Minibinder design against a Clavibacter michiganensis protein

The target is a 4'-phosphopantetheinyl transferase domain-containing protein from Clavibacter michiganensis, possibly a single domain of it.

Target sequence: MLPEGCGLSVSISHTDTWIAVAVSSSPSCGVDVQSPVDPARFPPVILESFLPPGWIGHLDRGPDPTRRFTRMWASVEAGLKWHGTGFAVGVDALAWRTDGRGSSVTDPATGRSARILVHDLDDGSALAFATAPCAPHEVEVGTLRDRLRLPDETPRSPASPTLPGRGTP

Starting binder sequence: MRRRRRRKRLKLVSIEPLEEGISEESLLETIERMSDDIIELIEEFLEEDVSDYKVPVVFNGVAFFFEVEEEEEEEE

Modelled complex:
Amino acid sequence: MLPEGCGLSVSISHTDTWIAVAVSSSPSCGVDVQSPVDPARFPPVILESFLPPGWIGHLDRGPDPTRRFTRMWASVEAGLKWHGTGFAVGVDALAWRTDGRGSSVTDPATGRSARILVHDLDDGSALAFATAPCAPHEVEVGTLRDRLRLPDETPRSPASPTLPGRGTP
Amino acid sequence: MRRRRRRKRLKLVSIEPLEEGISEESLLETIERMSDDIIELIEEFLEEDVSDYKVPVVFNGVAFFFEVEEEEEEEE
């Protein structure tokens, strides 16, 4: 039986050890799971291109810069996935806020916003989830499968339902 | 029983709300709405090489942490 849900949205992310799936009752959501990233491995100009303006300042003010950067990176990726701009446009086109305790992103063209929640995983990875609150909606099986690229042909499904994720070699 | 298939199953290990201060009522409601149909659809997307993966499924701001198990199905 289908869930009692409604226009559920789905986002998927993976690393070498995690496969994260977000399912949300809102029209869109984003999830990102990110293996630890040491910011010292990047030139400062590259770090600044990954993060919204001013977020690097939060990195310098706390312990464990790898964990903090990994959380920030995962948060940005989840927010971009929520918005649906997984290509070169993204960070600079949206308005980001953070106070070190929570994050949010707003699309200034539409006024749509998402909050971004982040969770530390036990291997140092970060799991970030972006969504706006909304009431649950009915979910149709075909609609969910279309979002996941798998019709009801499970054993002989397309040769490789590739998870949309970063780090896939 | 001549058919042995190895299929991927998700086994729930823990549940973690991602939002601090989520009410117990909201958490319980989200847990009740998490359905086997969603889990079964996710199981269909698991690739054969993911048996050691940990799988957080985030539903309505609650992370359901699964581990992948291989189970042999017996068919008659």
């Amino acid at each position: 039986m289908l869930p009692e849900g409604c226009g559920l949205s789905v986002s998927i992310s993976h690393t070498d050890t995690w496969i994260a799936v977000a399912v949300s009752s809102s029209p869109s959501c984003g999830v990102d799971v990110q293996s630890p990233v040491d910011p010292a491995r990047f030139p400062p100009v590259i770090l600044e291109s990954f993060l919204p303006p001013g977020w690097i300042g939060h990195l310098d003010r706390g312990p464990d810069p790898t964990r903090r950067f990994t959380r920030m990176w995962a948060s940005v990726e989840a927010g971009l996935k929520w918005h649906g701009t997984g290509f070169a446009v993204g960070v600079d086109a949206l308005a980001w806020r953070t106070d070190g305790r929570g994050s949010s992103v707003t699309d200034p063209a539409t006024g749509r916003s998402a909050r971004i929640l982040v969770h530390d995983l036990d291997d140092g990875s970060a799991l970030a989830f972006a969504t706006a609150p909304c009431a649950p909606h009915e979910v149709e099986v075909g609609t969910l499968r279309d979002r996941l690229r798998l019709p009801d042909e499970t054993p002989r499904s397309p040769a490789s339902p590739t998870l949309p994720g970063r780090g896939t070699p | 029983m001549r058919r042995r298939r190895r299929r991927k199953r998700l086994k729930l290990v823990s549940i973690e709300p991602l939002e601090e201060g989520i009410s117990e009522e909201s958490l319980l409601e989200t847990i009740e709405r998490m359905s086997d149909d969603i889990i079964e659809l996710i199981e269909e997307f698991l690739e054969e090489d993911v048996s050691d993966y940990k799988v957080p499924v985030v539903f309505n701001g609650v992370a359901f942490f699964f581990e992948v198990e291989e189970e042999e199905e017996e068919e008659e």

All structures and binding effects here are computed predictions that only experiments could confirm.

Round 1 swaps F59W in the binder's second strand, and predicted binding is about the same. F59 rests against target V23, while the larger tryptophan also reaches L8, S24 and V139 as the binder shifts. The wider contact brings no clear benefit, so the starting sequence remains the best design so far.

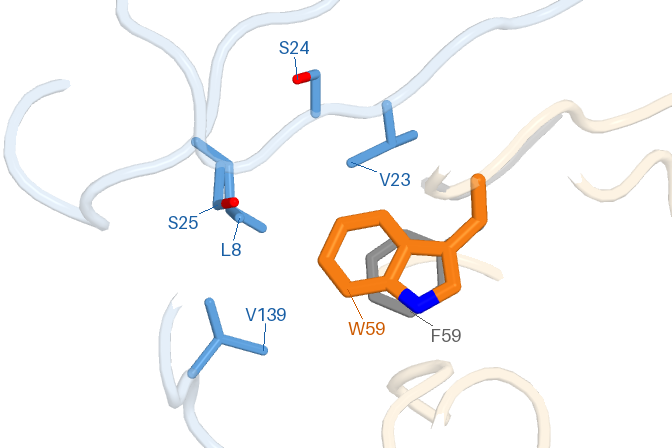
F59W near target L8, V23, S24 and V139, with the old binder laid onto the new pose; close-ups show old side chains in gray, new in orange and target residues in blue. These views use one predicted model apiece and draw its polar contacts as dashes; the text follows the consensus of the predictions, so the two can differ.

Round 2 tries Y53K in a binder loop, with little change in predicted affinity. In a shifted pose, lysine keeps the tyrosine's hydrogen bonds to the backbone of target T15 and D16 and its packing on T17 and I19, but stops packing on D16 and W18. The aromatic ring seems dispensable, though Y53 stays.

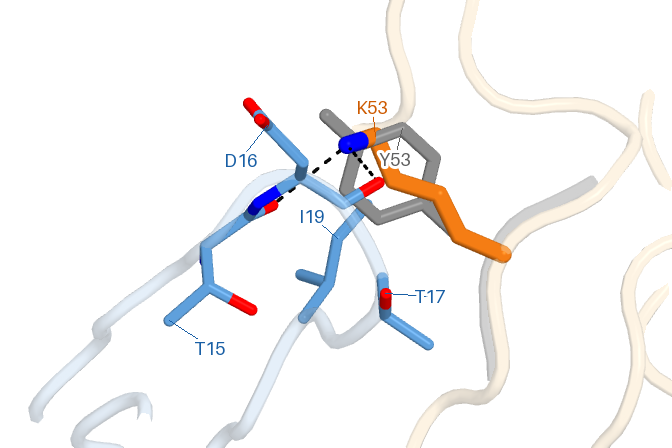
Y53K near target T15, D16, T17 and I19, with the old binder laid onto the new pose.

Round 3 makes R33Q in the binder's second helix, and predicted affinity rises. R33 only grazes target P136, and glutamine has no lasting contact. Elsewhere, binder D37 gains packing on target V141, and binder L46 on target I19. Removing a long, charged side chain may let the helix settle better. This becomes the best design so far.

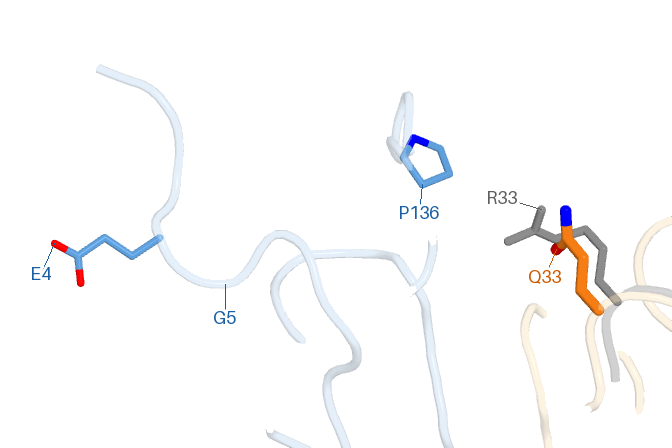
R33Q near target E4, G5 and P136.

Round 4 combines F59V, N60S and G61I, and predicted binding is much weaker, with no reliable bound arrangement. Binder F59 packs on target V23, N60 hydrogen-bonds to the V23 backbone and to S25, and G61 skims F129. Shortening side chains and replacing a flexible glycine could disturb this turn at the strand's end, but no single swap can be blamed. All are dropped.

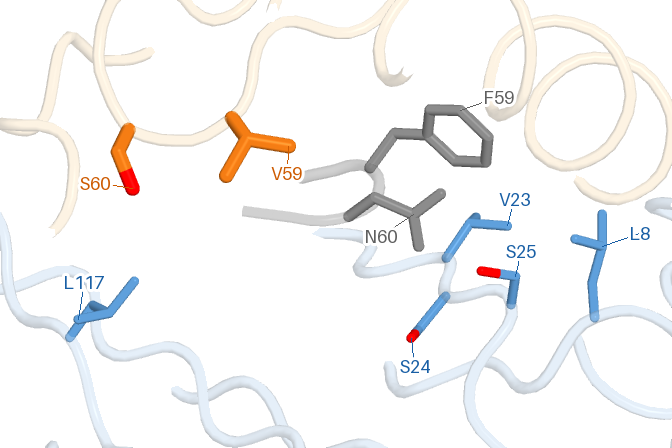
N60S and F59V near target V23, S24 and S25, with the variant laid onto the earlier pose.

In round 5, F45L in the second helix is expected to hurt. The phenylalanine lies against target I12 and L148, whereas leucine holds no steady contact and the binder moves. A smaller side chain probably leaves this hydrophobic patch underfilled, so F45 is retained.

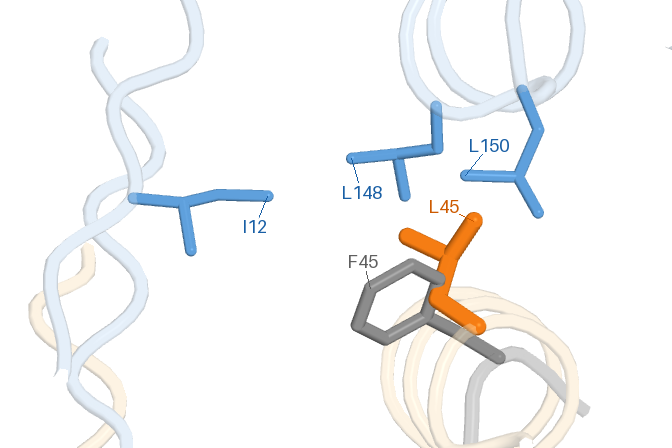
F45L near target I12, L148 and L150.

Round 6 brings together I38A, V55L and V57W, and predicted affinity falls sharply. Before the swaps, binder I38 packs on target L144, V55 packs on I19, and V57 lightly brushes V21. Afterwards the binder cannot be placed with confidence. Lost helix packing or crowding along the strand could be responsible, and the set is discarded.

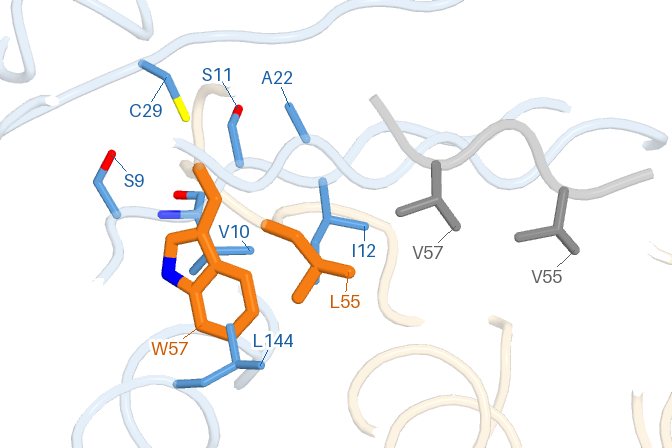
V57W and V55L near target V10, I12, A22 and L144, with the variant laid onto the earlier pose.

Round 7 tests L41F in the second helix, and predicted binding is weaker. Leucine sits against L144 and R145 of the target helix, but phenylalanine finds no stable partner. The binder shifts, and its D37, F45 and F65 lose packing on target V141, L148 and H119, respectively. The ring apparently lacks a good fit among its present neighbors, and the swap is set aside.

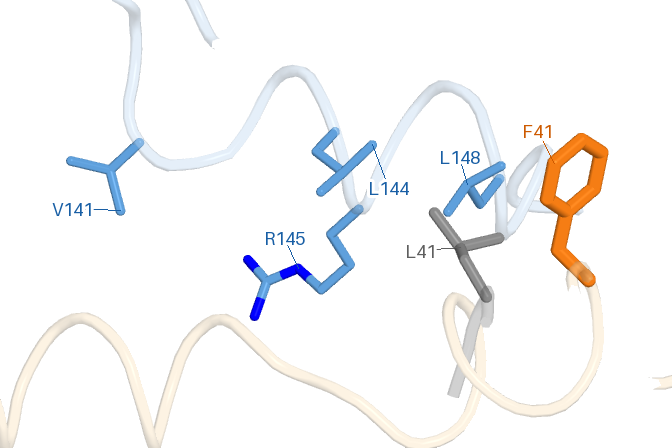
L41F near target V141, L144, R145 and L148.

With E20Y, P56W and N60T in round 8, predicted affinity falls steeply. Binder W56 adds packing on target H119 and L121 and a backbone hydrogen bond to I19. However, Y20 loses the glutamate's salt bridge to target R101, and T60 gives up the asparagine's hydrogen bonds to V23 and S25. The binder shifts, its L41 leaving the target helix. The losses seem to outweigh the gains, and none of these swaps is kept.

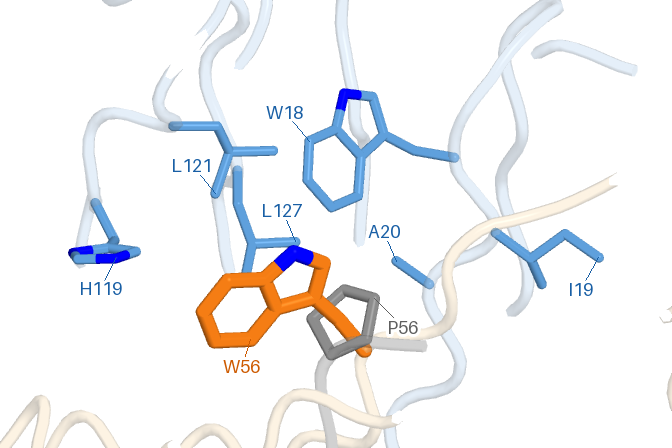
P56W near target W18, A20, H119, L121 and L127.

Round 9 swaps P56Q in the second strand, which is expected to hurt greatly. Proline packs on target W18, A20 and L127 and makes a backbone hydrogen bond to V21, while the glutamine variant has no dependable pose. A longer, polar side chain is probably a poor match for this nonpolar spot, so it is not adopted.

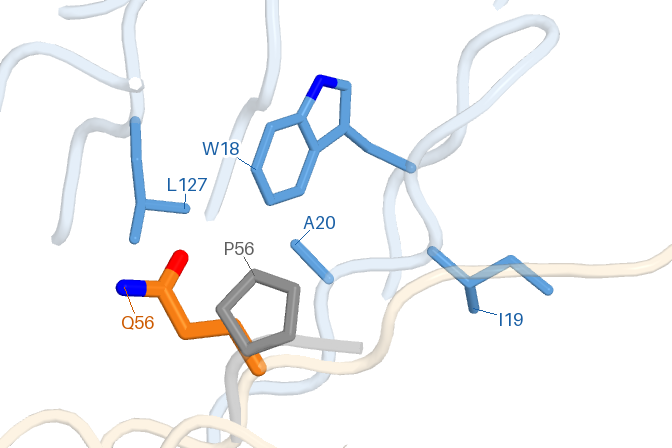
P56Q near target W18, A20 and L127, with the variant laid onto the earlier pose.

Round 10 applies F59W to the design carrying Q33, and predicted affinity falls. Tryptophan again extends from target V23 to S24 and V139, but neighboring binder N60 loses its hydrogen bonds to V23 and S25. Taken with round 1, this suggests that extra bulk here offers little and can disrupt the adjacent turn. F59 stays.

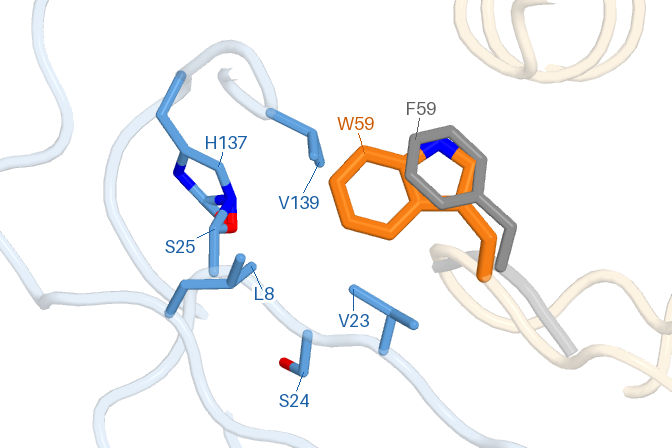
F59W near target V23, S24, S25 and V139.

Round 11 introduces F65H in the binder's third strand, and predicted binding is far weaker. Phenylalanine covers target W18, H119 and L121, while the smaller, more polar histidine only grazes L121. Binder E16 gains a hydrogen bond to target H119 in the shifted pose, but that seems a poor exchange for hydrophobic cover. The swap is dropped.

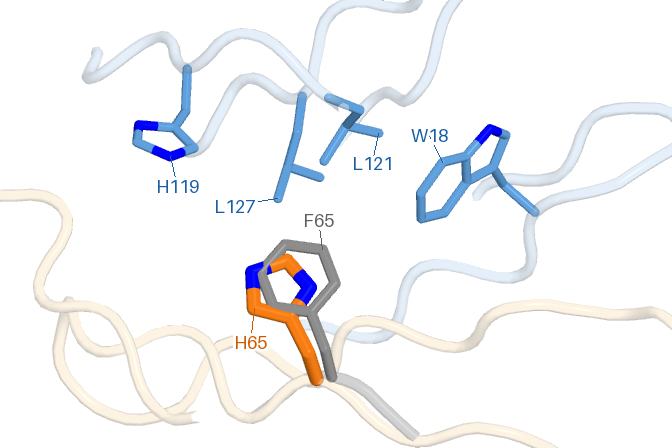
F65H near target W18, H119, L121 and L127.

Round 12 groups S35K, V58G and G61H, and predicted affinity falls heavily, with no credible pose. Binder S35 and G61 have only glancing contact with target V141 and F129, whereas V58 pairs its backbone with V21 and V23 and packs on A22 and F129. Glycine removes that side chain and tends to destabilize strands, making it a plausible but unproven culprit. The set is rejected.

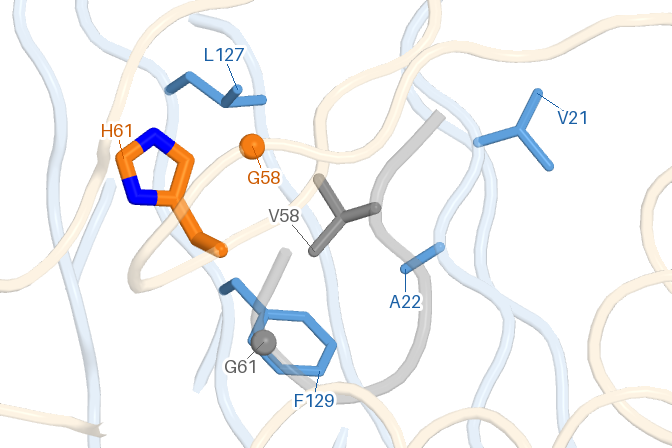
V58G and G61H near target V21, A22, L127 and F129, with the variant laid onto the earlier pose.

In round 13, E16D, L18F and E44N together are expected to hurt substantially. The binder's new D16 adds a hydrogen bond to target H119, and F18 spreads beyond L117 and H119 toward L127 and F129. Meanwhile N44 loses the glutamate's salt bridge to target R145, and binder D37 and L41 come off the target helix. Gains on the sheet may not offset losses on the helix, and none of the swaps carries forward.

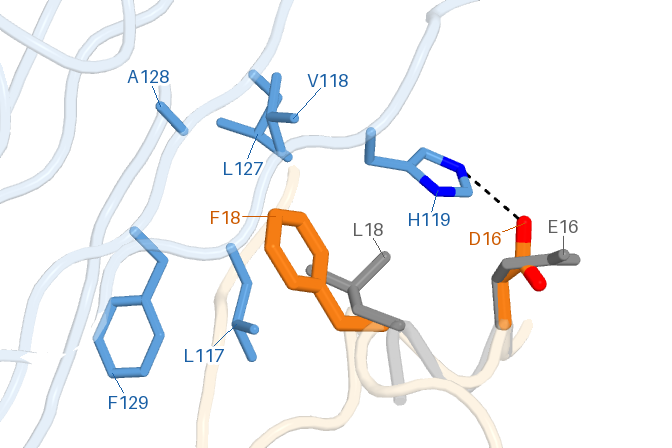
L18F and E16D near target L117, H119, L127 and F129, with the old binder laid onto the new pose.

Round 14 makes P56A, and predicted binding is stronger. Alanine packs less widely, keeping target W18, but it has the backbone NH that proline lacks and adds a hydrogen bond to I19 alongside the one to V21. Binder V58 also reaches target L127. Since tryptophan made the same bond and glutamine fared badly, a free NH with a small, nonpolar side chain seems the useful combination. This is now the best design so far.

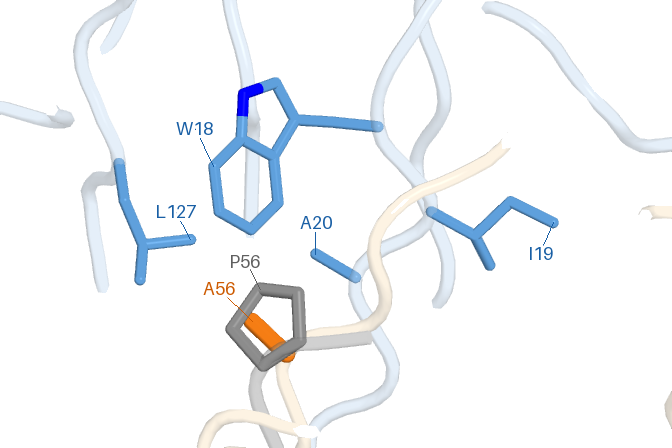
P56A near target W18, I19, A20 and L127.

Round 15 tries F65N, and predicted affinity falls. Phenylalanine now packs on target W18, H119, L121 and L127, and asparagine keeps only W18. The binder's helix also shifts, with M34 gaining target L144 as I38 and L41 lose it. As with histidine, a polar replacement seems to leave the hydrophobic surface poorly covered, so F65 remains.

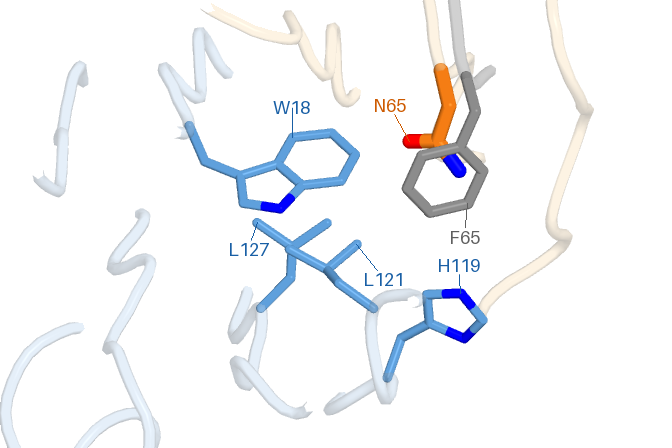
F65N near target W18, H119, L121 and L127.

Round 16 combines S35N, L41F and F45V in the second helix, and predicted affinity rises. Position 35 has no steady contact before or after. F41 trades the leucine's contacts with target V141, L144 and R145 for V10, I12, V21 and L148, while V45 only skims I12. As the binder shifts, its Q33 and M34 meet the target helix and its E44 loses the salt bridge to target R145.

F41 thus takes over the patch that F45 covered. Shrinking position 45 may make room for a ring that fared poorly in round 7, although N35 and the earlier P56A could also contribute. All three swaps enter the best design so far.

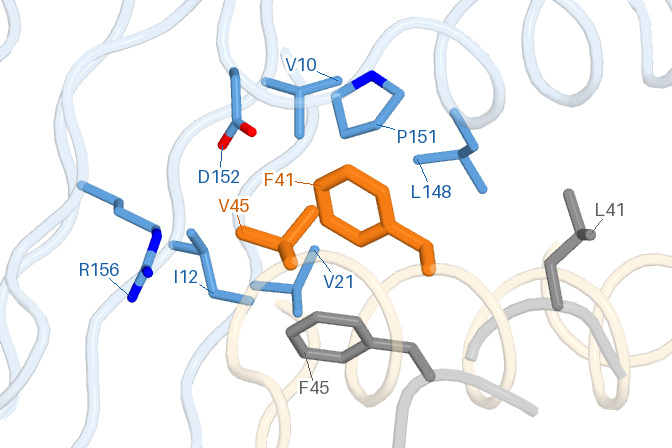
L41F and F45V near target V10, I12, V21 and L148, with the old binder laid onto the new pose.

Round 17 swaps E44Q, and predicted binding is much weaker. Neither side chain has a steady target contact, so local packing does not explain the result. The binder moves, its M34 losing target V141 and R145 and its F41 losing V21. The glutamate may help position the helix indirectly, and it is retained.

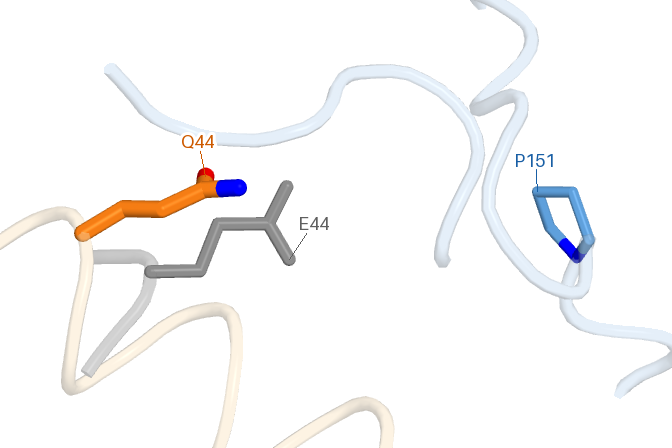
E44Q near target P151.

Round 18 joins R6H, D37E and E44D, and predicted affinity falls sharply. Binder positions 6 and 44 have no lasting target contact either way. D37 forms salt bridges with target R145 and R149, but E37 only brushes L2, and binder Q33 and M34 lose target V141. Keeping the charge does not preserve these contacts, though the swaps' effects cannot be separated. The set is dropped.

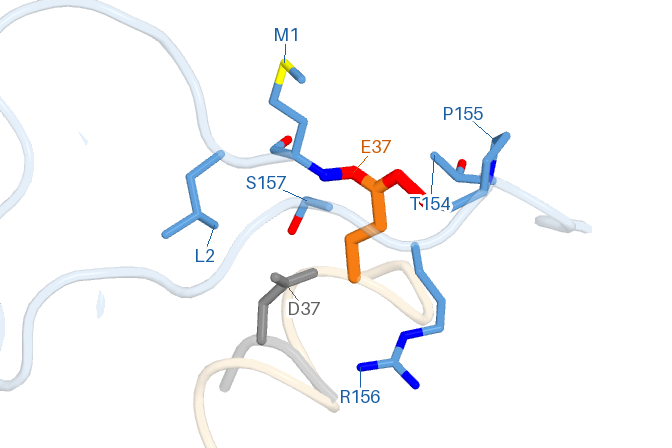
D37E near target M1, L2 and R156, with the old binder laid onto the new pose.

The best design overall comes from round 16 and carries R33Q, S35N, L41F, F45V and P56A. Its predicted binding is much stronger than the starting design's, and its interface is modelled with confidence.

Final binder sequence: MRRRRRRKRLKLVSIEPLEEGISEESLLETIEQMNDDIIEFIEEVLEEDVSDYKVAVVFNGVAFFFEVEEEEEEEE

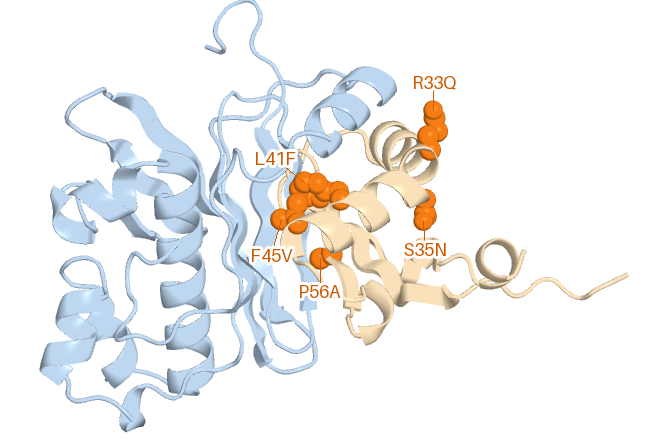
The final complex, with the target in pale blue, the binder in pale orange and side chains that differ from the start as orange spheres.

The predictions favor a binder that extends the target's sheet, with K54, A56, V58 and N60 hydrogen-bonding along the backbone from target T17 to S25. Position 56 does best small and nonpolar, with a free backbone NH. Binder F65 supplies a hydrophobic ring over target W18, H119, L121 and L127, and phenylalanine is enough at position 59, against V23 and V139.

On the binder's helix, the predictions favor an aromatic ring in the patch formed by target V10, I12, V21 and L148, best supplied by F41 alongside a small V45. Binder M34, I42 and L46 add hydrophobic packing, and glutamine does better than arginine at 33. In the final model, binder D37 pairs with target R145 and R149, E19 with R115, and K54 with D122. Binder E44 is worth keeping despite its lack of direct contact.

The predictions argue against polar replacements at 65, glutamine at 56, tryptophan at 59, and enlarging 41 or shrinking 45 alone. Extra contacts are not expected to help when they come at the cost of strand pairing or the helix's packing on the target.